Student: The target is the transcription regulator ArsR related protein from Thermoplasma.

Target sequence: MSHYISIMESSCKVIKLRSPDLSDYEDREKIVESLASKVRLAILDLMVEYGEVCTCELVPALGLSQPTITIHLSKLYEAGIIEKREVKKFTFYHINPRYSGIVESVLRLR

Starting minibinder: SEAGEYALAFALMELKNALVRRGKRNGNERLKEYAEQASQMLADVVEDDSEEQRILVELAKHAENFSEEELEELFKAMKAYIERKKQ

This is the structural model for those sequences.
């Protein structure tokens, strides 16, 4: 038993992979986490379809309360996935063009 | 009521949504341009209770069923109305 464990440890030390710095992935982690919700994916799918959407349109479209939708929009906004435009009393959101490729790729998953 | 207070604004949003979808579905860049203009025109909307506004609002409810030519005519009519009223 001890001999086998020693051999296994020696073999692992010979195999060299680069040592990634995990802090390099923190921003990407936040972006991916913001996408991990069926509600937020549905919101993004509506933005792909309509270009921009008003908060007032999301309430009836999703059948969720305005406070609940606001929380979801805030998560996408803080991650930088969506941008907002205010006109009169309306707030419109659209996908940040920087991330439209990844968003559309995620929405195509089956 | 809020619906009456924002009737033309919501009609413009409905028209914008129809223009976006039809422009994408048919590859029609002119409809996409009209959709962008509709988004920008929202800032200029002035609500009133005129018969012309009520007609535009009613037509917008059916925009998803309009032909491309009908969508263009509705856009032009709504644009002309909004521009006239903002003076």
């Amino acid at each position: 038993m001890s001999h086998y464990i020693s051999i296994m440890e020696s073999s692992c030390k010979v195999i060299k992979l680069r040592s990634p710095d995990l802090s390099d992935y923190e921003d990407r982690e936040k972006i991916v986490e913001s996408l991990a919700s069926k509600v937020r994916l549905a919101i993004l799918d509506l933005m792909v379809e309509y270009g921009e959407v008003c908060t007032c349109e999301l309430v009836p479209a999703l059948g969720l309360s305005q406070p609940t939708i606001t929380i979801h929009l805030s998560k996408l906004y803080e991650a930088g996935i969506i941008e907002k435009r205010e006109v009169k009393k309306f707030t419109f959101y659209h996908i940040n063009p920087r991330y439209s490729g990844i968003v559309e790729s995620v929405l195509r998953l089956r | 009521s809020e619906a009456g207070e924002y009737a033309l604004a919501f009609a413009l949003m409905e028209l914008k949504n129809a223009l976006v979808r039809r422009g994408k579905r048919n590859g029609n860049e002119r409809l996409k341009e009209y959709a962008e203009q509709a988004s920008q025109m929202l800032a200029d909307v002035v609500e009133d209770d005129s018969e012309e506004q009520r007609i535009l609002v009613e037509l917008a409810k059916h925009a998803e069923n309009f032909s491309e030519e009908e969508l263009e005519e509705l856009f032009k009519a709504m644009k002309a109305y909004i521009e006239r009223k903002k003076q």

All structures and binding outcomes here are computational predictions, and none has been measured.

What happens with A9F/K16R/R21I?

Tutor: The binder's Ala9 touches target Phe90, its Lys16 hydrogen-bonds to the backbone of target Tyr50 and Glu52, and its Arg21 rests on target Tyr50 while forming a salt bridge with Glu49. The edits are predicted to stabilize the complex, so this candidate becomes the incumbent, the design that further edits build on.

Phe9 reaches target Val87, Lys88, Phe90 and Phe92. Arg16 keeps only the bond to Tyr50, and Ile21 lies against Glu49 and Tyr50 without the salt bridge. Burying the new ring may outweigh the lost polar contacts, though no single edit can take the credit.

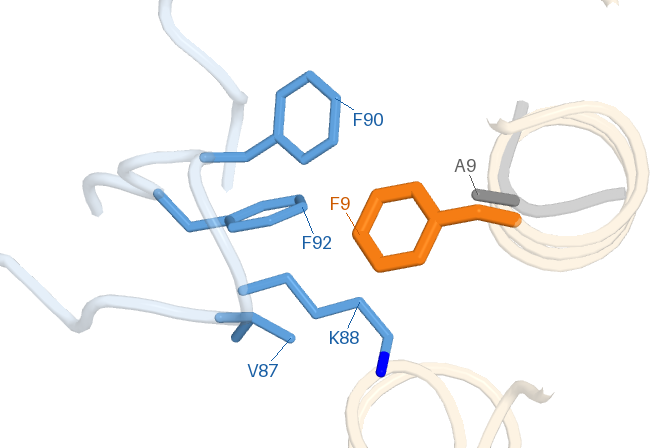
A9F beside target Val87, Lys88, Phe90 and Phe92, with the old side chain gray, the new one orange and target residues blue. Here and below, any dashes link polar atoms that lie close in one sampled model; the text counts only contacts that most of the models share.

Student: What about K32R?

Tutor: Lys32, on the binder's second helix, has no lasting contact with the target. Computed binding is essentially unchanged, and the incumbent stays. Arginine finds no steady partner either, which probably explains it.

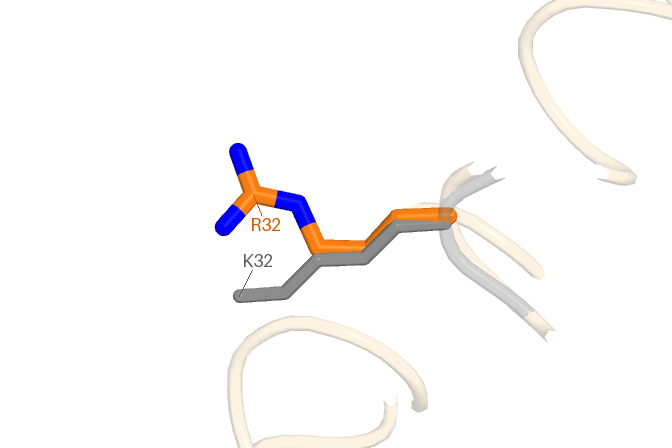
K32R, with no target residue close enough to draw.

Student: How does Y6W/F9I/F10Y fare?

Tutor: The binder's Tyr6, Phe9 and Phe10 all meet target Phe90, with Tyr6 also touching Lys89. The predicted effect is negative. Trp6 adds target Lys88 and Tyr10 keeps Phe90, but Ile9 loses Val87 and Phe92. That shorter reach is a plausible cause, although the edits are not separated.

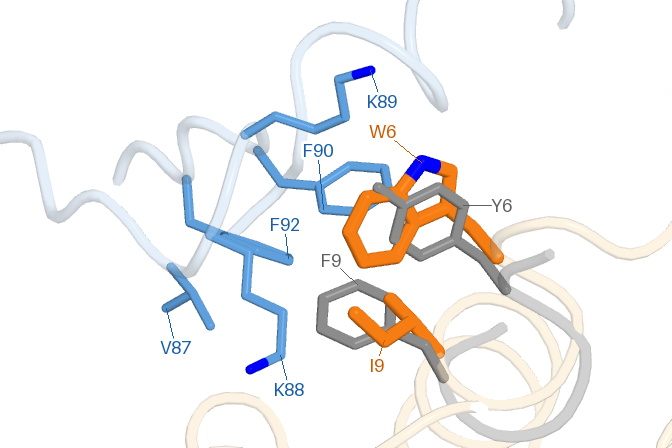
F9I and Y6W with target Val87, Lys88, Lys89, Phe90 and Phe92.

Student: And S39Q?

Tutor: Ser39, on the binder's second helix, hydrogen-bonds to target Glu52 and, through its backbone, to Arg85. Predicted affinity decreases. Glutamine still bonds to Glu52 and leans against it, but the backbone bond to Arg85 disappears, which may contribute.

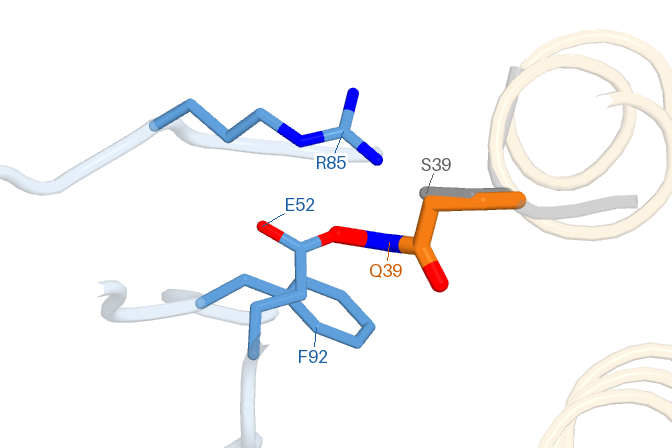
S39Q near target Glu52, Arg85 and Phe92.

Student: What does E2W do?

Tutor: Glu2, in the binder's opening loop, only grazes target Lys89. The predicted effect is neutral, so the edit is not kept. Tryptophan does settle against Lys89, but contact between these loops seems to be worth little.

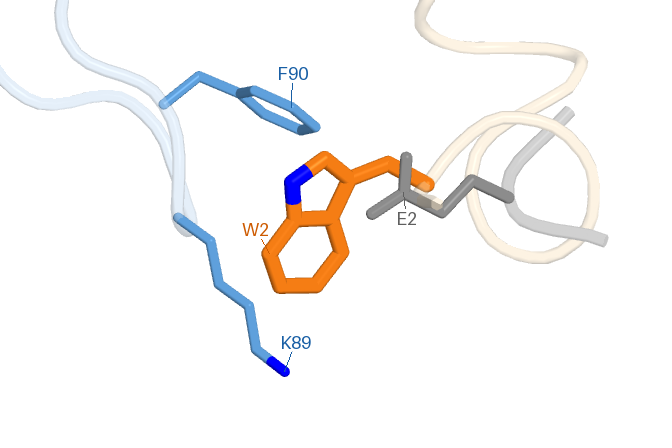
E2W with target Lys89 and Phe90.

Student: What comes of N17G?

Tutor: Asn17, on the binder's first helix, sits against target Tyr50 and hydrogen-bonds to Glu57. Computed binding goes down. Glycine loses the bond and hardly reaches Tyr50. Those losses are a likely cause, and glycine also tends to loosen helices.

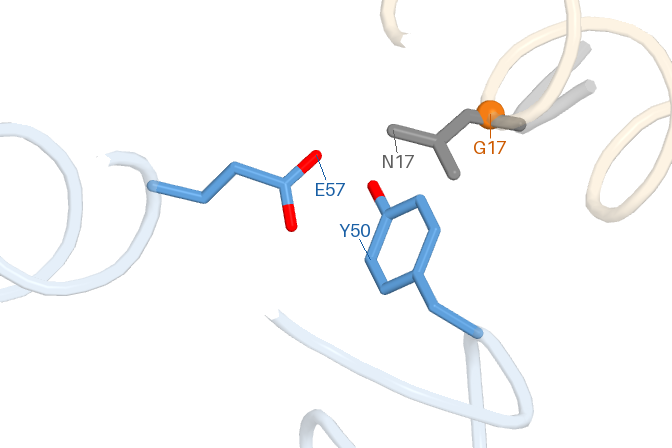
N17G beside target Tyr50 and Glu57.

Student: And F9D?

Tutor: The binder's Phe9 nestles among target Val87, Lys88, Phe90 and Phe92. This edit is predicted to destabilize the complex severely, and no reliable bound arrangement emerges. Presumably a small, charged carboxylate pays heavily for shedding water against this largely nonpolar patch.

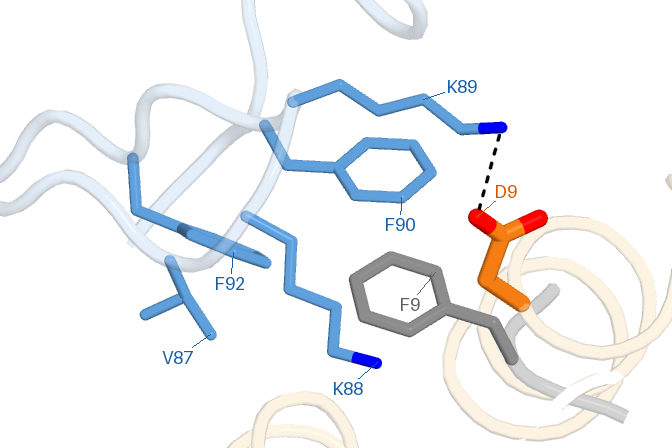
F9D with target Val87, Lys88, Lys89, Phe90 and Phe92.

Student: How about M13L?

Tutor: Met13, on the binder's first helix, touches target Glu57 and Phe92. Predicted affinity holds about level, and the incumbent keeps methionine. Leucine has the same partners, while binder Phe10 picks up target Cys56. Either hydrophobic side chain appears to fill the space.

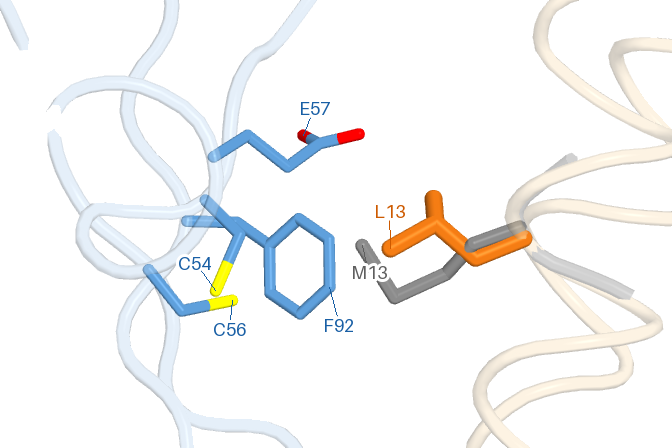
M13L among target Cys54, Cys56, Glu57 and Phe92.

Student: What is predicted for S39R?

Tutor: The binder's Ser39 bonds to target Glu52 and Arg85. Computed binding stays about the same, so serine remains. Arginine preserves the backbone bond to Arg85 and lies along both residues. Its positive charge also comes close to that of Arg85, perhaps cancelling any benefit.

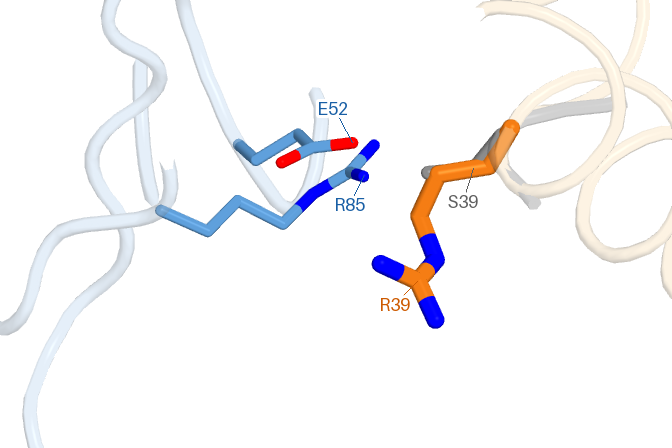
S39R beside target Glu52 and Arg85.

Student: What about Y6H/F9Y/I21Y?

Tutor: In the incumbent, Tyr6 touches target Lys89 and Phe90, Phe9 covers the patch from Val87 to Phe92, and Ile21 meets target Glu49 and Tyr50. The predicted effect is strongly negative. The candidate cannot be placed on the target with confidence, so contacts cannot tell us which edit is responsible.

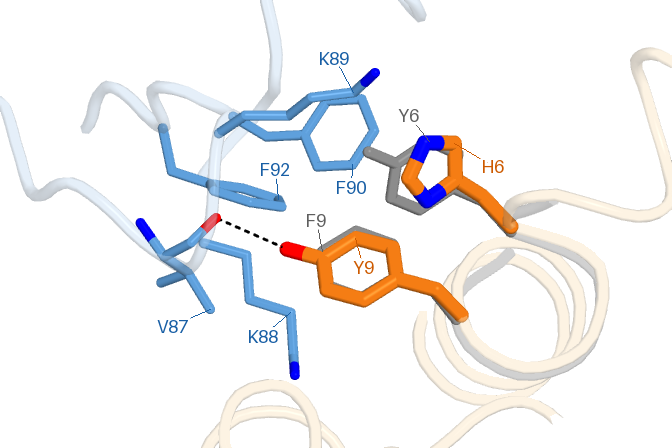
F9Y and Y6H with target Val87, Lys88, Lys89, Phe90 and Phe92.

Student: And F9Y alone?

Tutor: This adds just a hydroxyl to the binder ring lying against target Val87, Lys88, Phe90 and Phe92. Predicted affinity decreases sharply. Tyr9 keeps those neighbours and even hydrogen-bonds to the backbone of Val87, but binder Ser39 loses its backbone bond to target Arg85. Accommodating the hydroxyl may shift the binder or carry a cost for burying a polar group. This edit could be enough to account for the previous result.

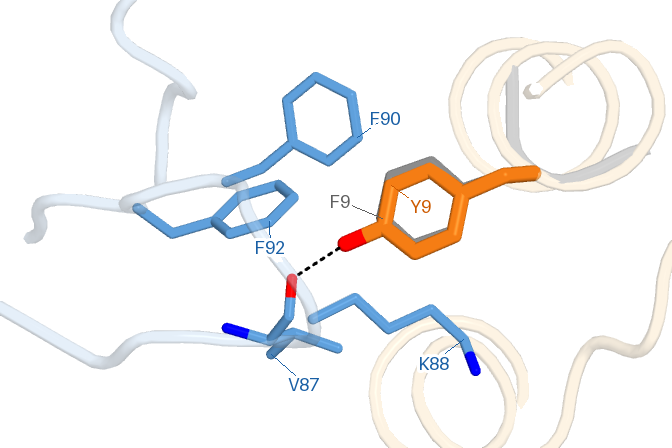
F9Y against target Val87, Lys88, Phe90 and Phe92.

Student: How does F9I/K24I/S39E come out?

Tutor: Besides the Phe9 ring on that patch, it replaces binder Lys24, which bonds to the backbone of target Val48 and Glu49, and Ser39, which bonds to target Glu52 and Arg85. Computed binding goes down steeply, with no trustworthy placement of the binder. Isoleucine cannot make lysine's side-chain bonds, and glutamate might repel Glu52, but each edit's share is unknown.

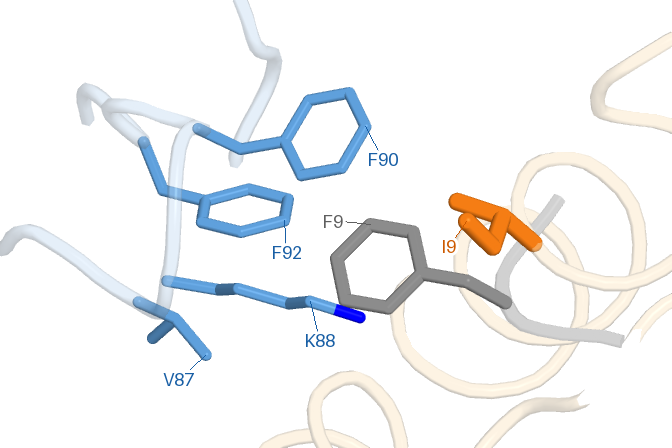
F9I with target Val87, Lys88, Phe90 and Phe92.

Student: And F10L/L42A/A43L?

Tutor: The binder's Phe10 touches target Phe90, its Leu42 touches Phe92, and its Ala43 makes a backbone hydrogen bond to Lys88. The combination is predicted to destabilize the complex greatly, and the bound geometry is too uncertain to read. Smaller side chains at 10 and 42 might uncover the target's rings, or Leu43 might crowd the interface.

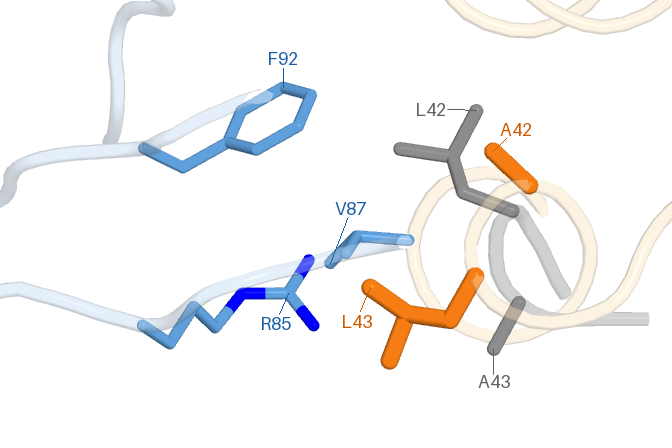
A43L and L42A laid onto the incumbent's pose, near target Val87, Arg85 and Phe92.

Student: What does L42Y do?

Tutor: Leu42, on the binder's second helix, rests against target Phe92. Predicted affinity increases, and this candidate is the new incumbent. Tyr42 keeps that partner, while binder Glu2 gains contact with target Lys89 and binder Ser39 loses its bond to Glu52. A broad aromatic ring may simply fit Phe92 better.

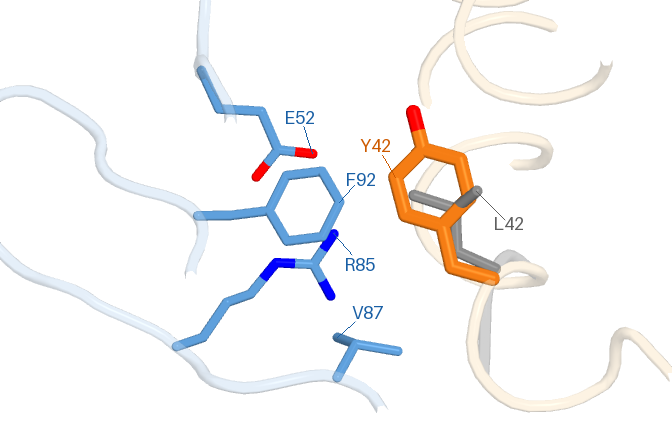
L42Y with target Glu52, Arg85, Val87 and Phe92.

Student: How about Y42H?

Tutor: The binder's Tyr42 lies against target Phe92. The predicted effect is negative, so tyrosine stays. Histidine still meets Phe92, and binder Met13 and Arg16 gain contacts with target Cys56 and Glu52 respectively, though Glu2 lets go of Lys89. The smaller, more polar ring probably covers Phe92 less well.

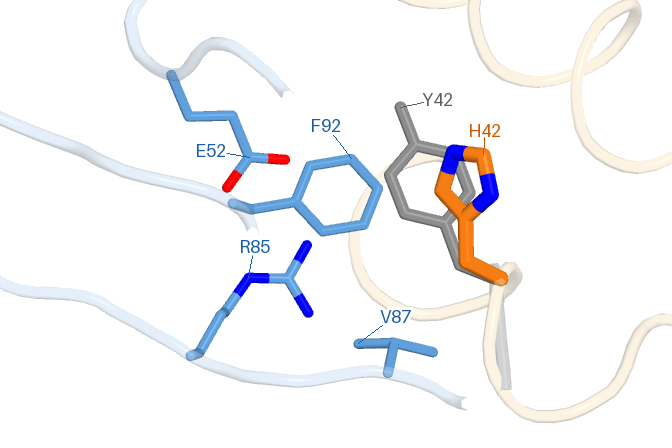
Y42H with target Glu52, Arg85, Val87 and Phe92.

Student: And I55R?

Tutor: Ile55, on the binder's third helix, makes no consistent contact with the target. Computed binding goes up, and the edit joins the incumbent. Arg55 has no regular partner on the target either, so the contacts do not explain the gain.

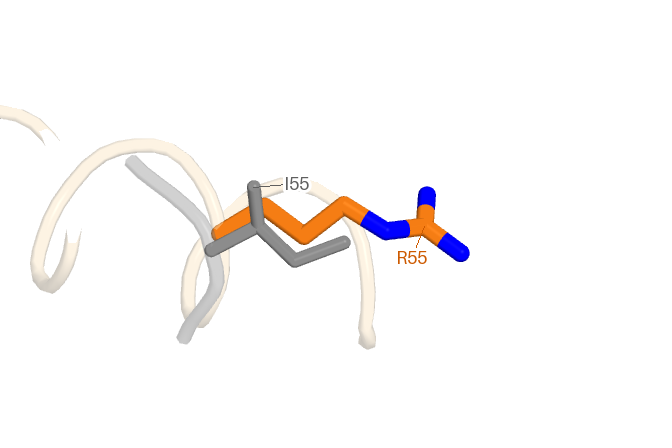
I55R, with no target residue near enough to show.

Student: What happens with S39Y?

Tutor: The incumbent's Ser39 now has only its backbone bond to target Arg85. Predicted affinity decreases by a large margin. Tyrosine keeps that bond and adds hydrogen bonds and packing with Glu52 and Arg85. However, binder Ala43 loses its backbone bond to target Lys88, and binder Met13 loses target Cys54. Since the long, flexible arginine is tolerated in an earlier candidate, size alone is an unlikely cause. The rigid ring may push other parts of the interface out of place.

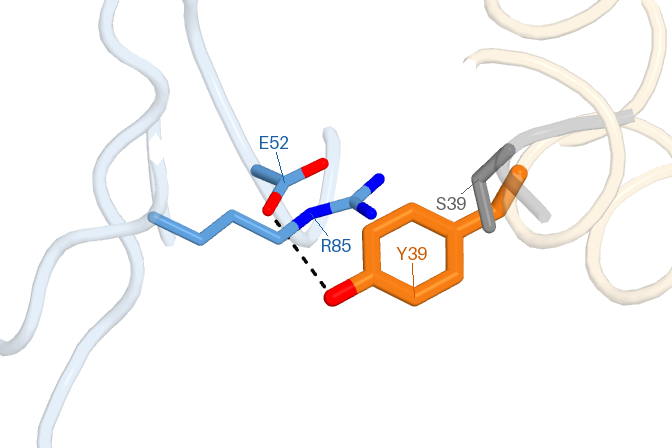
S39Y beside target Glu52 and Arg85.

Student: And N17S?

Tutor: The binder's Asn17 touches target Tyr50 and bonds to Glu57. The edit is predicted to destabilize the complex. Serine keeps Tyr50 but misses Glu57, and a new salt bridge from binder Arg16 to target Glu52 does not compensate. Glycine loses the same hydrogen bond, which suggests that reaching Glu57 matters.

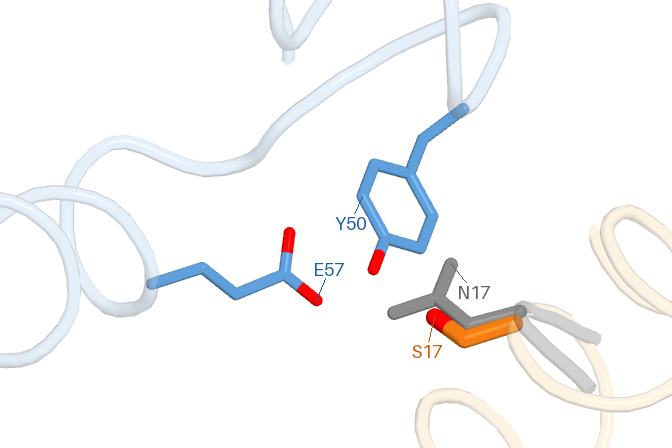
N17S beside target Tyr50 and Glu57.

Student: Which design comes out best overall?

Tutor: The incumbent carrying A9F/K16R/R21I/L42Y/I55R. Its computed binding is far better than that of the starting design, and its interface is predicted with confidence.

Final sequence: SEAGEYALFFALMELRNALVIRGKRNGNERLKEYAEQASQMYADVVEDDSEEQRRLVELAKHAENFSEEELEELFKAMKAYIERKKQ

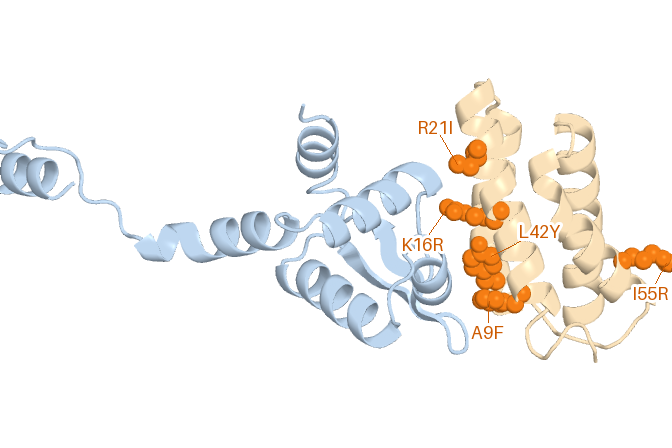
The whole final complex, with the target pale blue, the binder pale orange and side chains that differ from the start as orange spheres.

Student: So what does this target want from a binder?

Tutor: The predictions favor nonpolar cover for the target's strands and loop from Val87 to Phe92. Phenylalanine at binder position 9 is the clearest preference. Around it, Tyr6 and Phe10 meet target Phe90, while target Phe92 is served by methionine or leucine at 13 and by tyrosine, ahead of leucine or histidine, at 42.

Along the binder's first helix, they favor asparagine at 17 to reach target Glu57. Binder Val20 and Ile21 cover target Tyr50, and Arg16 and Lys24 bond to the nearby target backbone, though none of these is varied alone. The binder's own backbone holds target Arg85 from position 39, where serine suffices, and Lys88 from 43 and 45. Arginine at 55 is favored for reasons that remain unclear.

The predictions argue against aspartate or even tyrosine at 9, glycine or serine at 17, and glutamine or tyrosine at 39. They also favor judging the interface as a whole, since tyrosine at 9 or 39 gains hydrogen bonds locally while backbone bonds elsewhere are lost and computed binding goes far down.